Minibinder variants against a bacterial DUF427 domain-containing protein

Target sequence: MNRKIGEARHVGPDMTSRPVLEPTAEHPITVTPTGRHVTVRVNGTVIAETDDALTLKEASYPPVQYIPLADVDGSVLRRSDTTTYCPYKGEANYYSLEFGSGSEGAALDDAIWTYEQPYPAVADIAGRVAFYPDKAEITVA

Starting binder sequence: RTYEEIYKEIEKKFKENRKNKEKLKEFLREEGLKEEEVEKFAKYGLKSDEYFNKLVDKIFELQ

Modelled complex:
């Protein structure tokens, strides 16, 4: 007997289980044009380069460069199933970096994050990605 | 624990111990992280919100 469980009558977004917070004086967030050239390298190889980065400053964290996805070498990107959640910025999606052909190449798992549907406070970072500094060398000239 | 409870607990620990990496590592070990992860998150968890958020999700998954 193959028992089909009926669909829940209403399965909305699970917004009540995750806080949504607005930036405050105690957790400020600003997004501004970087205004300088940004280069991202992995093991000496340039994989992203742009003059159109945005700098996100958040609380006491170091500034983060948000780089247009179009300025990243797409041949090394692999979409990951990993997600994380930020109550200020929304759900983050991830890319892994993969060098070489097929499954035999070197890989850096979840080296890049992005907010595909960022919350309003950081809406300008939509369509952009950021790199973990322990997995990539980021130079702002 | 709910996601929000975990988030707030970790946030409090990291704020209270910003300059005490050994206490942060002890906390992370108590949450069940492997030593490589303990070292990584104690070093980088205050360096970006996204490292912090990854830590929150990891701890949530371990319970």
């Amino acid at each position: 007997m193959n028992r089909k469980i009926g669909e829940a009558r209403h399965v909305g977004p699970d917004m009540t289980s995750r806080p949504v917070l607005e930036p405050t004086a105690e957790h400020p967030i600003t997004v501004t044009p970087t205004g300088r050239h940004v280069t991202v390298r992995v093991n000496g190889t340039v994989i992203a380069e742009t003059d159109d980065a945005l700098t996100l400053k958040e609380a006491s964290y170091p500034p983060v460069q948000y780089i247009p996805l179009a300025d990243v070498d797409g041949s090394v990107l692999r979409r990951s199933d990993t997600t994380t959640y930020c109550p200020y910025k929304g759900e983050a999606n991830y890319y892994s970096l993969e060098f070489g052909s097929g499954s035999e190449g070197a890989a850096l798992d979840d080296a890049i994050w992005t907010y595909e549907q960022p919350y309003p406070a950081v809406a300008d970072i939509a369509g952009r990605v950021a790199f973990y500094p322990d997995k990539a060398e980021i130079t702002v000239a | 624990r709910t996601y929000e409870e975990i988030y707030k607990e970790i946030e409090k620990k990291f704020k209270e111990n910003r300059k005490n990496k050994e206490k942060l590592k002890e906390f992370l070990r108590e949450e069940g992280l492997k030593e490589e992860e303990v070292e990584k998150f104690a070093k980088y968890g205050l360096k970006s919100d996204e490292y912090f958020n990854k830590l929150v999700d990891k701890i949530f998954e371990l319970q």

All structures and binding effects described here came from computation, and none was measured.

Variant 1. With isoleucine in place of Lys47, in a binder loop, predicted binding was weaker than for the starting design. The lysine had only grazed the target's Tyr61 and Pro62, and the variant could not be placed reliably on the target. Such light contacts did not explain the loss, and the starting design remained the best design so far.

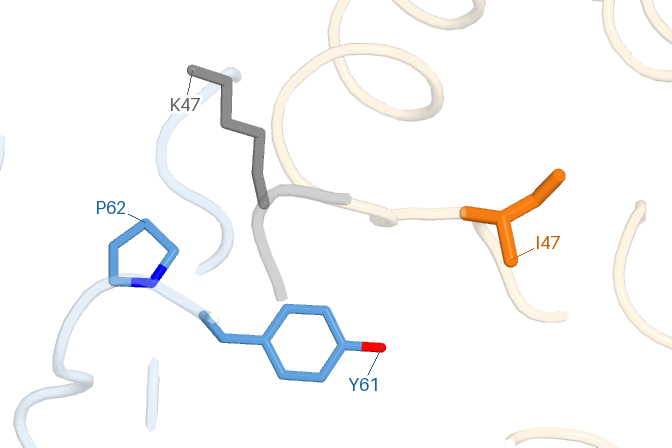
Isoleucine (orange) in place of binder Lys47 (gray), with the variant laid onto the earlier design's pose and target Tyr61 and Pro62 in blue. In every panel, a dashed line is a polar contact in that particular model; a bond that most other predictions lack is treated as absent in the text.

Variant 2. Isoleucine in place of Glu4, in the binder's first helix, left predicted binding about the same. The glutamate had rested against the target's Pro19. Isoleucine might offer that ring a similar nonpolar surface, but the modelled complex was too uncertain to show this. The change was not kept.

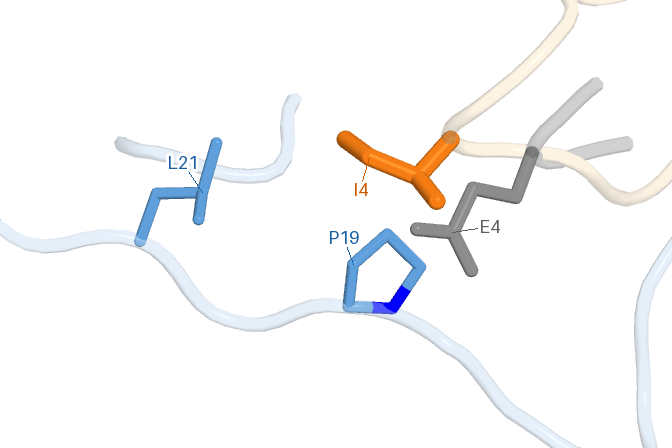
Isoleucine in place of binder Glu4, with target Pro19 and Leu21.

Variant 3. Methionine in place of Arg18, in a binder loop, made little difference to predicted affinity. The arginine had made only glancing contact with the target's Ser60, and no dependable arrangement emerged for the variant. The positive charge seemed to matter little at this stage, but with nothing gained, Arg18 stayed.

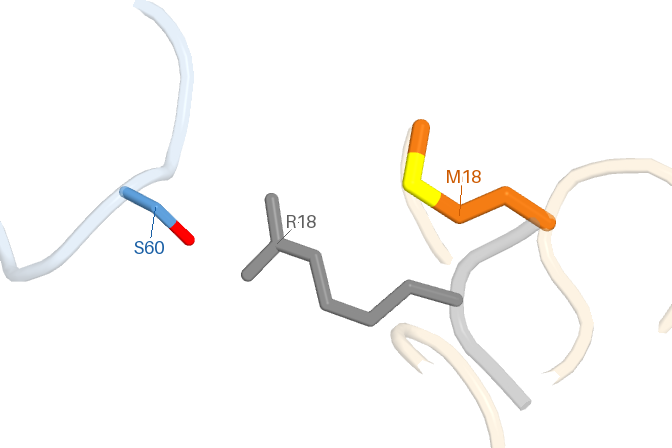
Methionine in place of binder Arg18, with target Ser60.

Variant 4. Phenylalanine in place of the same Arg18 was disfavored by the calculation. The variant's position on the target was uncertain, so the fate of the light contact with target Ser60 was unknown. Since methionine had been tolerated, this loop site may accommodate a long, flexible side chain more easily than a rigid ring. The change was dropped.

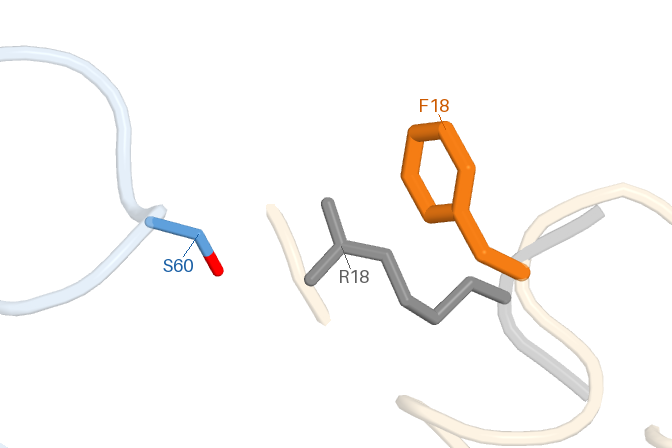
Phenylalanine in place of binder Arg18, with target Ser60.

Variant 5. With phenylalanine in place of Tyr51, in the binder's fourth helix, predicted affinity was lower. The tyrosine had lain against the target's Tyr132 and Asp134 and formed a hydrogen bond to Asp134, whereas the variant had no reliable placement. Phenylalanine lacks only the hydroxyl group, which pointed to that hydrogen bond as a useful anchor. Tyr51 was retained.

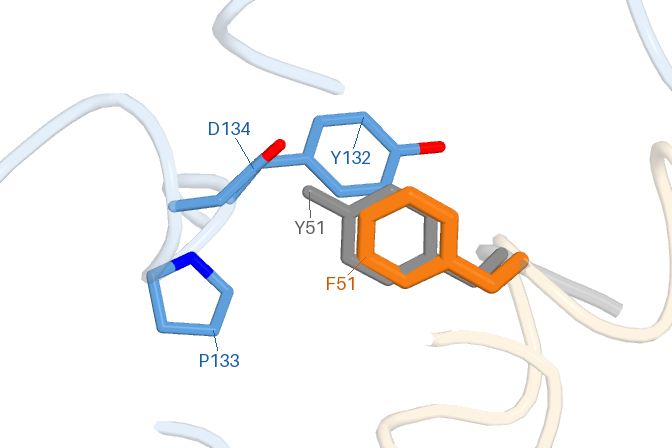
Phenylalanine in place of binder Tyr51, with target Tyr132, Pro133 and Asp134.

Variant 6. Glutamate in place of Lys19, in a binder loop, left predicted binding essentially unchanged. Neither side chain made a lasting contact with the target, which probably explained why reversing the charge mattered so little. Elsewhere, binder Lys54 gained a contact with target Tyr132, to no evident benefit. The change was not carried forward.

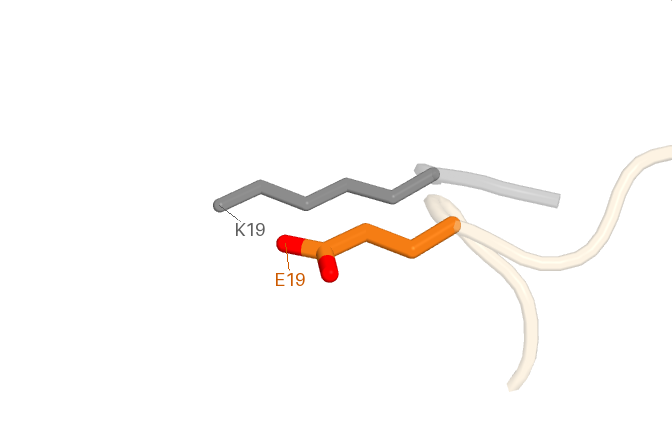
Glutamate in place of binder Lys19, with no target residue near enough to be drawn.

Variant 7. Leucine in place of Lys54, in the binder's fourth helix, reduced predicted binding. The lysine had lain along the target's Thr84 and Tyr94, and no trustworthy complex was obtained with leucine. Lysine offers a slender hydrocarbon chain with a charged tip, so the shorter, branched leucine may have lacked the reach, the charge or both. Lys54 stayed.

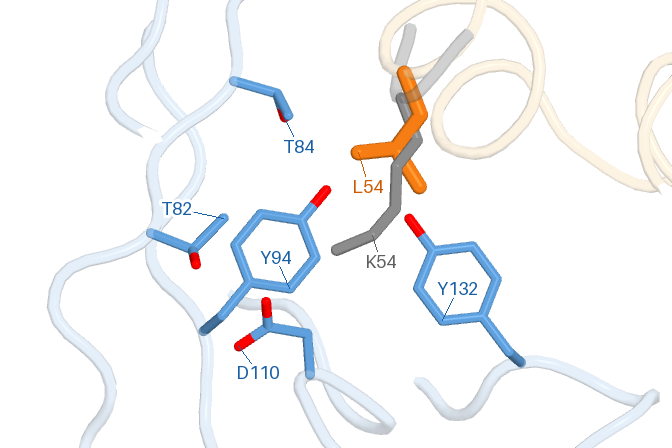
Leucine in place of binder Lys54, with target Thr82, Thr84, Tyr94, Asp110 and Tyr132.

Variant 8. With aspartate in place of Glu4, in the binder's first helix, predicted binding was weaker. The glutamate's contact with target Pro19 could not be followed in the variant, whose placement was doubtful. Aspartate keeps the charge but is one carbon shorter, and uncharged isoleucine had been tolerated. Together these results suggested that nonpolar surface within reach of the proline mattered more than charge. Glu4 was retained.

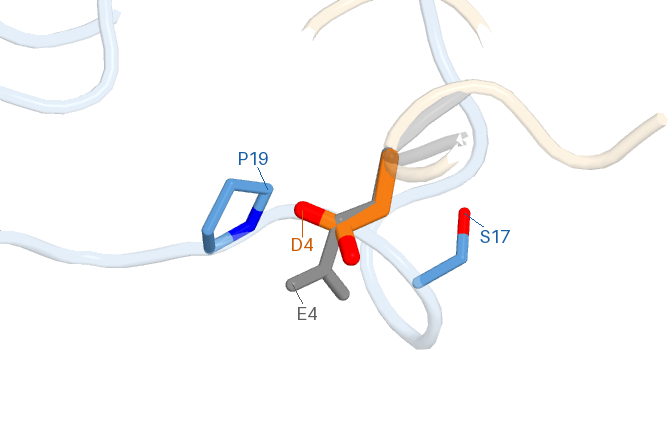
Aspartate in place of binder Glu4, with target Ser17 and Pro19.

Variant 9. Leucine in place of Asp49, in the binder's fourth helix, gave about the same predicted affinity. The aspartate had touched the target's Glu58 and Tyr61 and formed a salt bridge with its Lys89, at the price of sitting near the like charge of Glu58. Leucine kept the contacts with Glu58 and Tyr61, and binder Phe60 gained one with target Met15. Losing an attraction and a repulsion together may have roughly cancelled out. The starting design was still the best design so far.

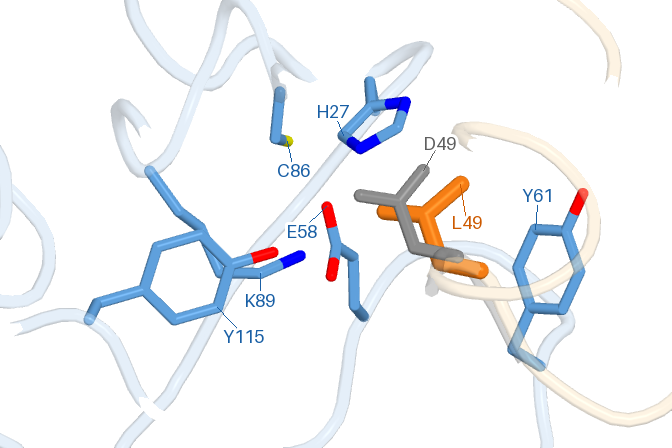
Leucine in place of binder Asp49, with target residues including Glu58, Tyr61 and Lys89.

Variant 10. With alanine in place of Gly45, in the binder's third helix, predicted affinity was much higher. The glycine had made no consistent contact with the target, and the alanine only brushed target Tyr61, too little to explain so large a gain. Alanine favors a helical backbone far more than glycine does, so it may have steadied the helix and the binding surface around it. This variant became the best design so far.

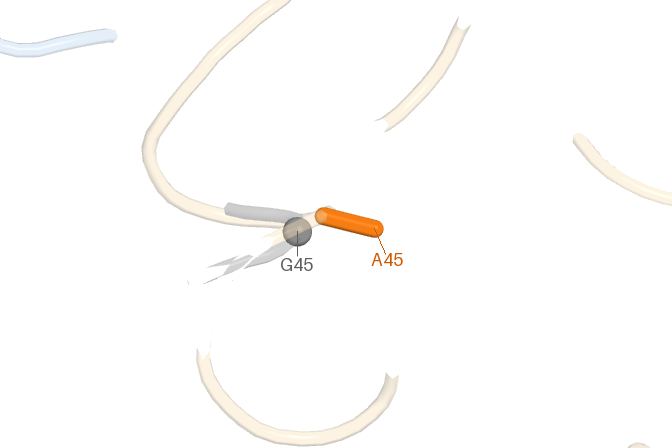
Alanine in place of binder Gly45, with no target residue near enough to be drawn.

Variant 11. Alanine in place of Glu50, in the binder's fourth helix, was disfavored by the calculation relative to the Ala45 design. The glutamate had reached the target's Trp113, Tyr115 and Tyr132, with hydrogen bonds to Trp113 and Tyr115 and a salt bridge to target Lys89. Alanine still touched Trp113 and Tyr132 but lost the rest. Elsewhere, binder Tyr7 met target Tyr88, binder Phe52 met target Tyr61, and binder Glu11 gained a hydrogen bond to target His27. Binder Asp49 and Phe60 lost their contacts with target Glu58 and Pro13, respectively, and binder Lys54 lost a salt bridge to target Asp110. A methyl group probably left this aromatic site underfilled, with nothing to replace the polar bonds. The change was dropped.

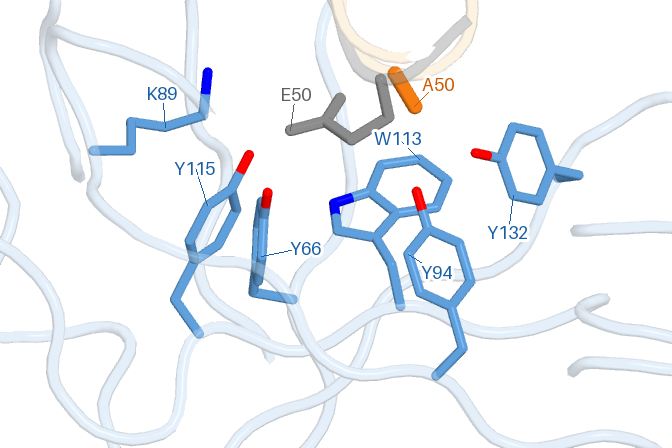
Alanine in place of binder Glu50, with target residues including Lys89, Trp113, Tyr115 and Tyr132.

Variant 12. Methionine in place of the same Glu50 improved predicted binding. It too gave up the glutamate's salt bridge and hydrogen bonds, but it stayed against target Tyr115 as well as Trp113 and Tyr132. As with alanine, binder Tyr7 and Glu11 gained their contacts with target Tyr88 and His27, while binder Asp49 and Lys54 lost theirs with target Glu58 and Asp110. Those shared shifts could not account for the opposite outcomes. More likely, a long nonpolar chain fitted among the rings without the cost of burying a charge. The design with Ala45 and Met50 became the best design so far.

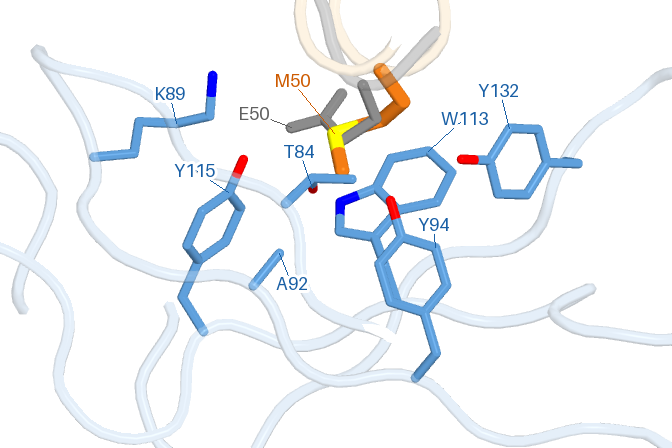
Methionine in place of binder Glu50, with target residues including Lys89, Trp113, Tyr115 and Tyr132.

Variant 13. With lysine in place of Tyr44, in the binder's third helix, predicted binding was stronger. The tyrosine had simply leaned on the target's Asp134, whereas the lysine formed a salt bridge with it. A positive charge appeared to suit this acidic neighbor better than an aromatic ring did. Lys44 joined Ala45 and Met50 in the best design so far.

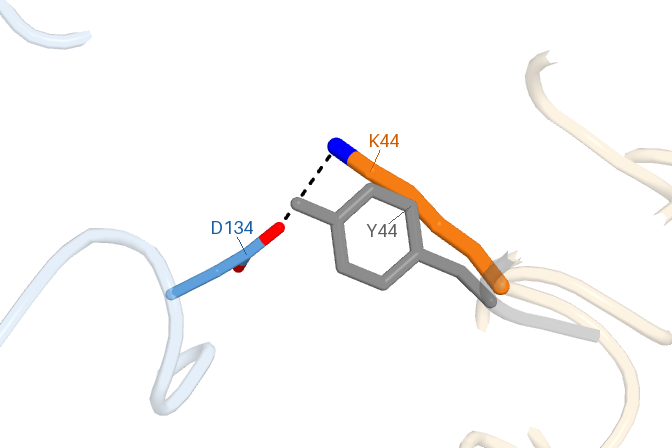
Lysine in place of binder Tyr44, with target Asp134.

Variant 14. Proline in place of Met50, in the binder's fourth helix, sharply reduced predicted binding. The methionine had nestled against target Trp113, Tyr115 and Tyr132, but the variant could not be positioned with any certainty. Proline has little reach and no backbone amide hydrogen, so it may have both vacated the aromatic site and distorted the helix. Met50 stayed.

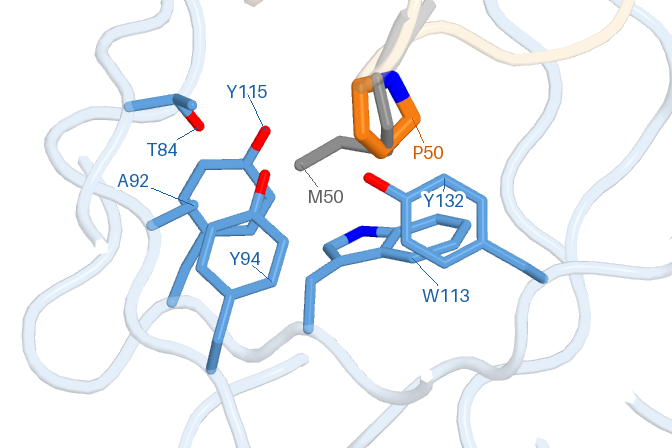
Proline in place of binder Met50, with target residues including Trp113, Tyr115 and Tyr132.

Variant 15. With leucine in place of Met50, predicted affinity was lower. Leucine kept the contacts with target Trp113 and Tyr132 but no longer reached Tyr115. Binder Glu4 gained a contact with target Leu21, while binder Lys54 parted from target Tyr94. Hydrogen bonds were also lost from binder Tyr51 to target Asp134 and from binder Asp57 to the backbone of target Tyr85. Nonpolar character alone seemed insufficient, and the shorter, branched side chain may have altered how the whole fourth helix sat. The change was not kept.

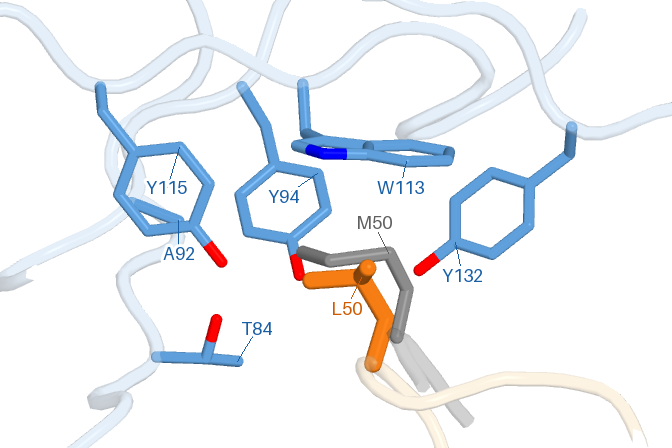
Leucine in place of binder Met50, with target residues including Tyr94, Trp113, Tyr115 and Tyr132.

Variant 16. Tyrosine in place of Met50 was strongly disfavored by the calculation. Where methionine had fitted against target Trp113, Tyr115 and Tyr132, tyrosine gave no reliable complex from which to read contacts. Its ring was possibly too bulky and rigid for a site already lined with aromatic side chains. Met50 was retained.

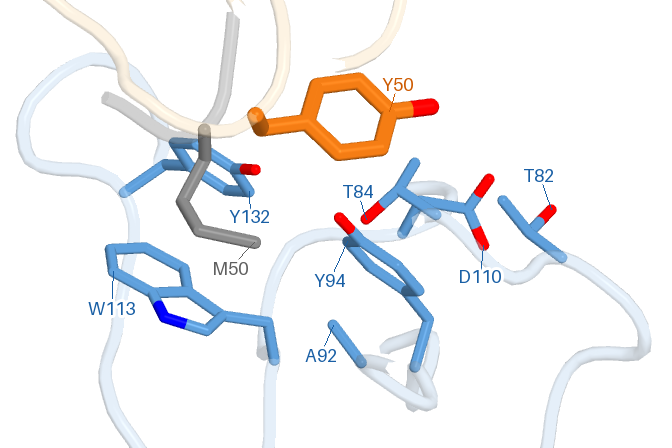
Tyrosine in place of binder Met50, with target residues including Thr84, Tyr94, Trp113 and Tyr132.

The best design overall was variant 13, with lysine in place of Tyr44, alanine in place of Gly45 and methionine in place of Glu50. Its predicted binding was far stronger than that of the starting design, and its interface was modelled with confidence.

Final binder sequence: RTYEEIYKEIEKKFKENRKNKEKLKEFLREEGLKEEEVEKFAKKALKSDMYFNKLVDKIFELQ

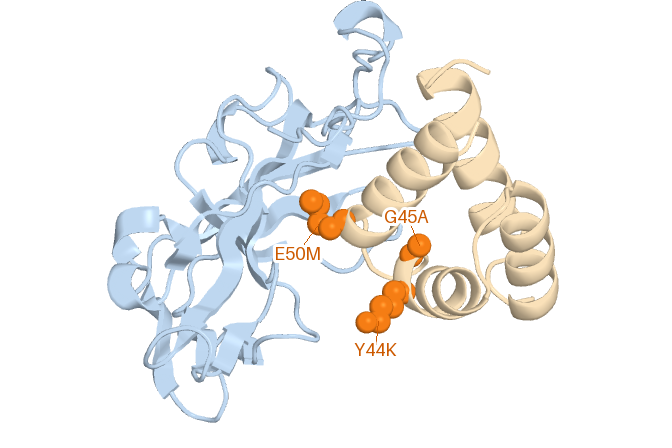
The whole final complex, with the target in pale blue, the binder in pale orange and the side chains that differ from the start as orange spheres.

The predictions favored a binder whose fourth helix carried much of the interface. Position 50 did best with a long, flexible, nonpolar side chain against target Trp113, Tyr115 and Tyr132. Beside it, the calculation preferred a tyrosine at 51, able to hydrogen bond to target Asp134, and a lysine at 54, lying along target Thr84 and Tyr94. Position 49, near both an acidic and a basic target residue, accepted aspartate or leucine. In the third helix, the preferred residues were a positively charged lysine at 44, facing target Asp134, and a helix-forming alanine at 45, which brought a large predicted gain with hardly any contact. Binder Tyr3, Tyr7, Asn53 and Asp57 covered the target's stretch from Tyr85 to Tyr88, although no variant tested them.

The predictions argued most strongly against proline or tyrosine at binder position 50, and also against alanine or leucine there. They likewise favored avoiding glycine at 45, loss of the hydroxyl at 51, branched nonpolar replacements for the lysines at 47 and 54, the shorter aspartate at 4 and phenylalanine at 18.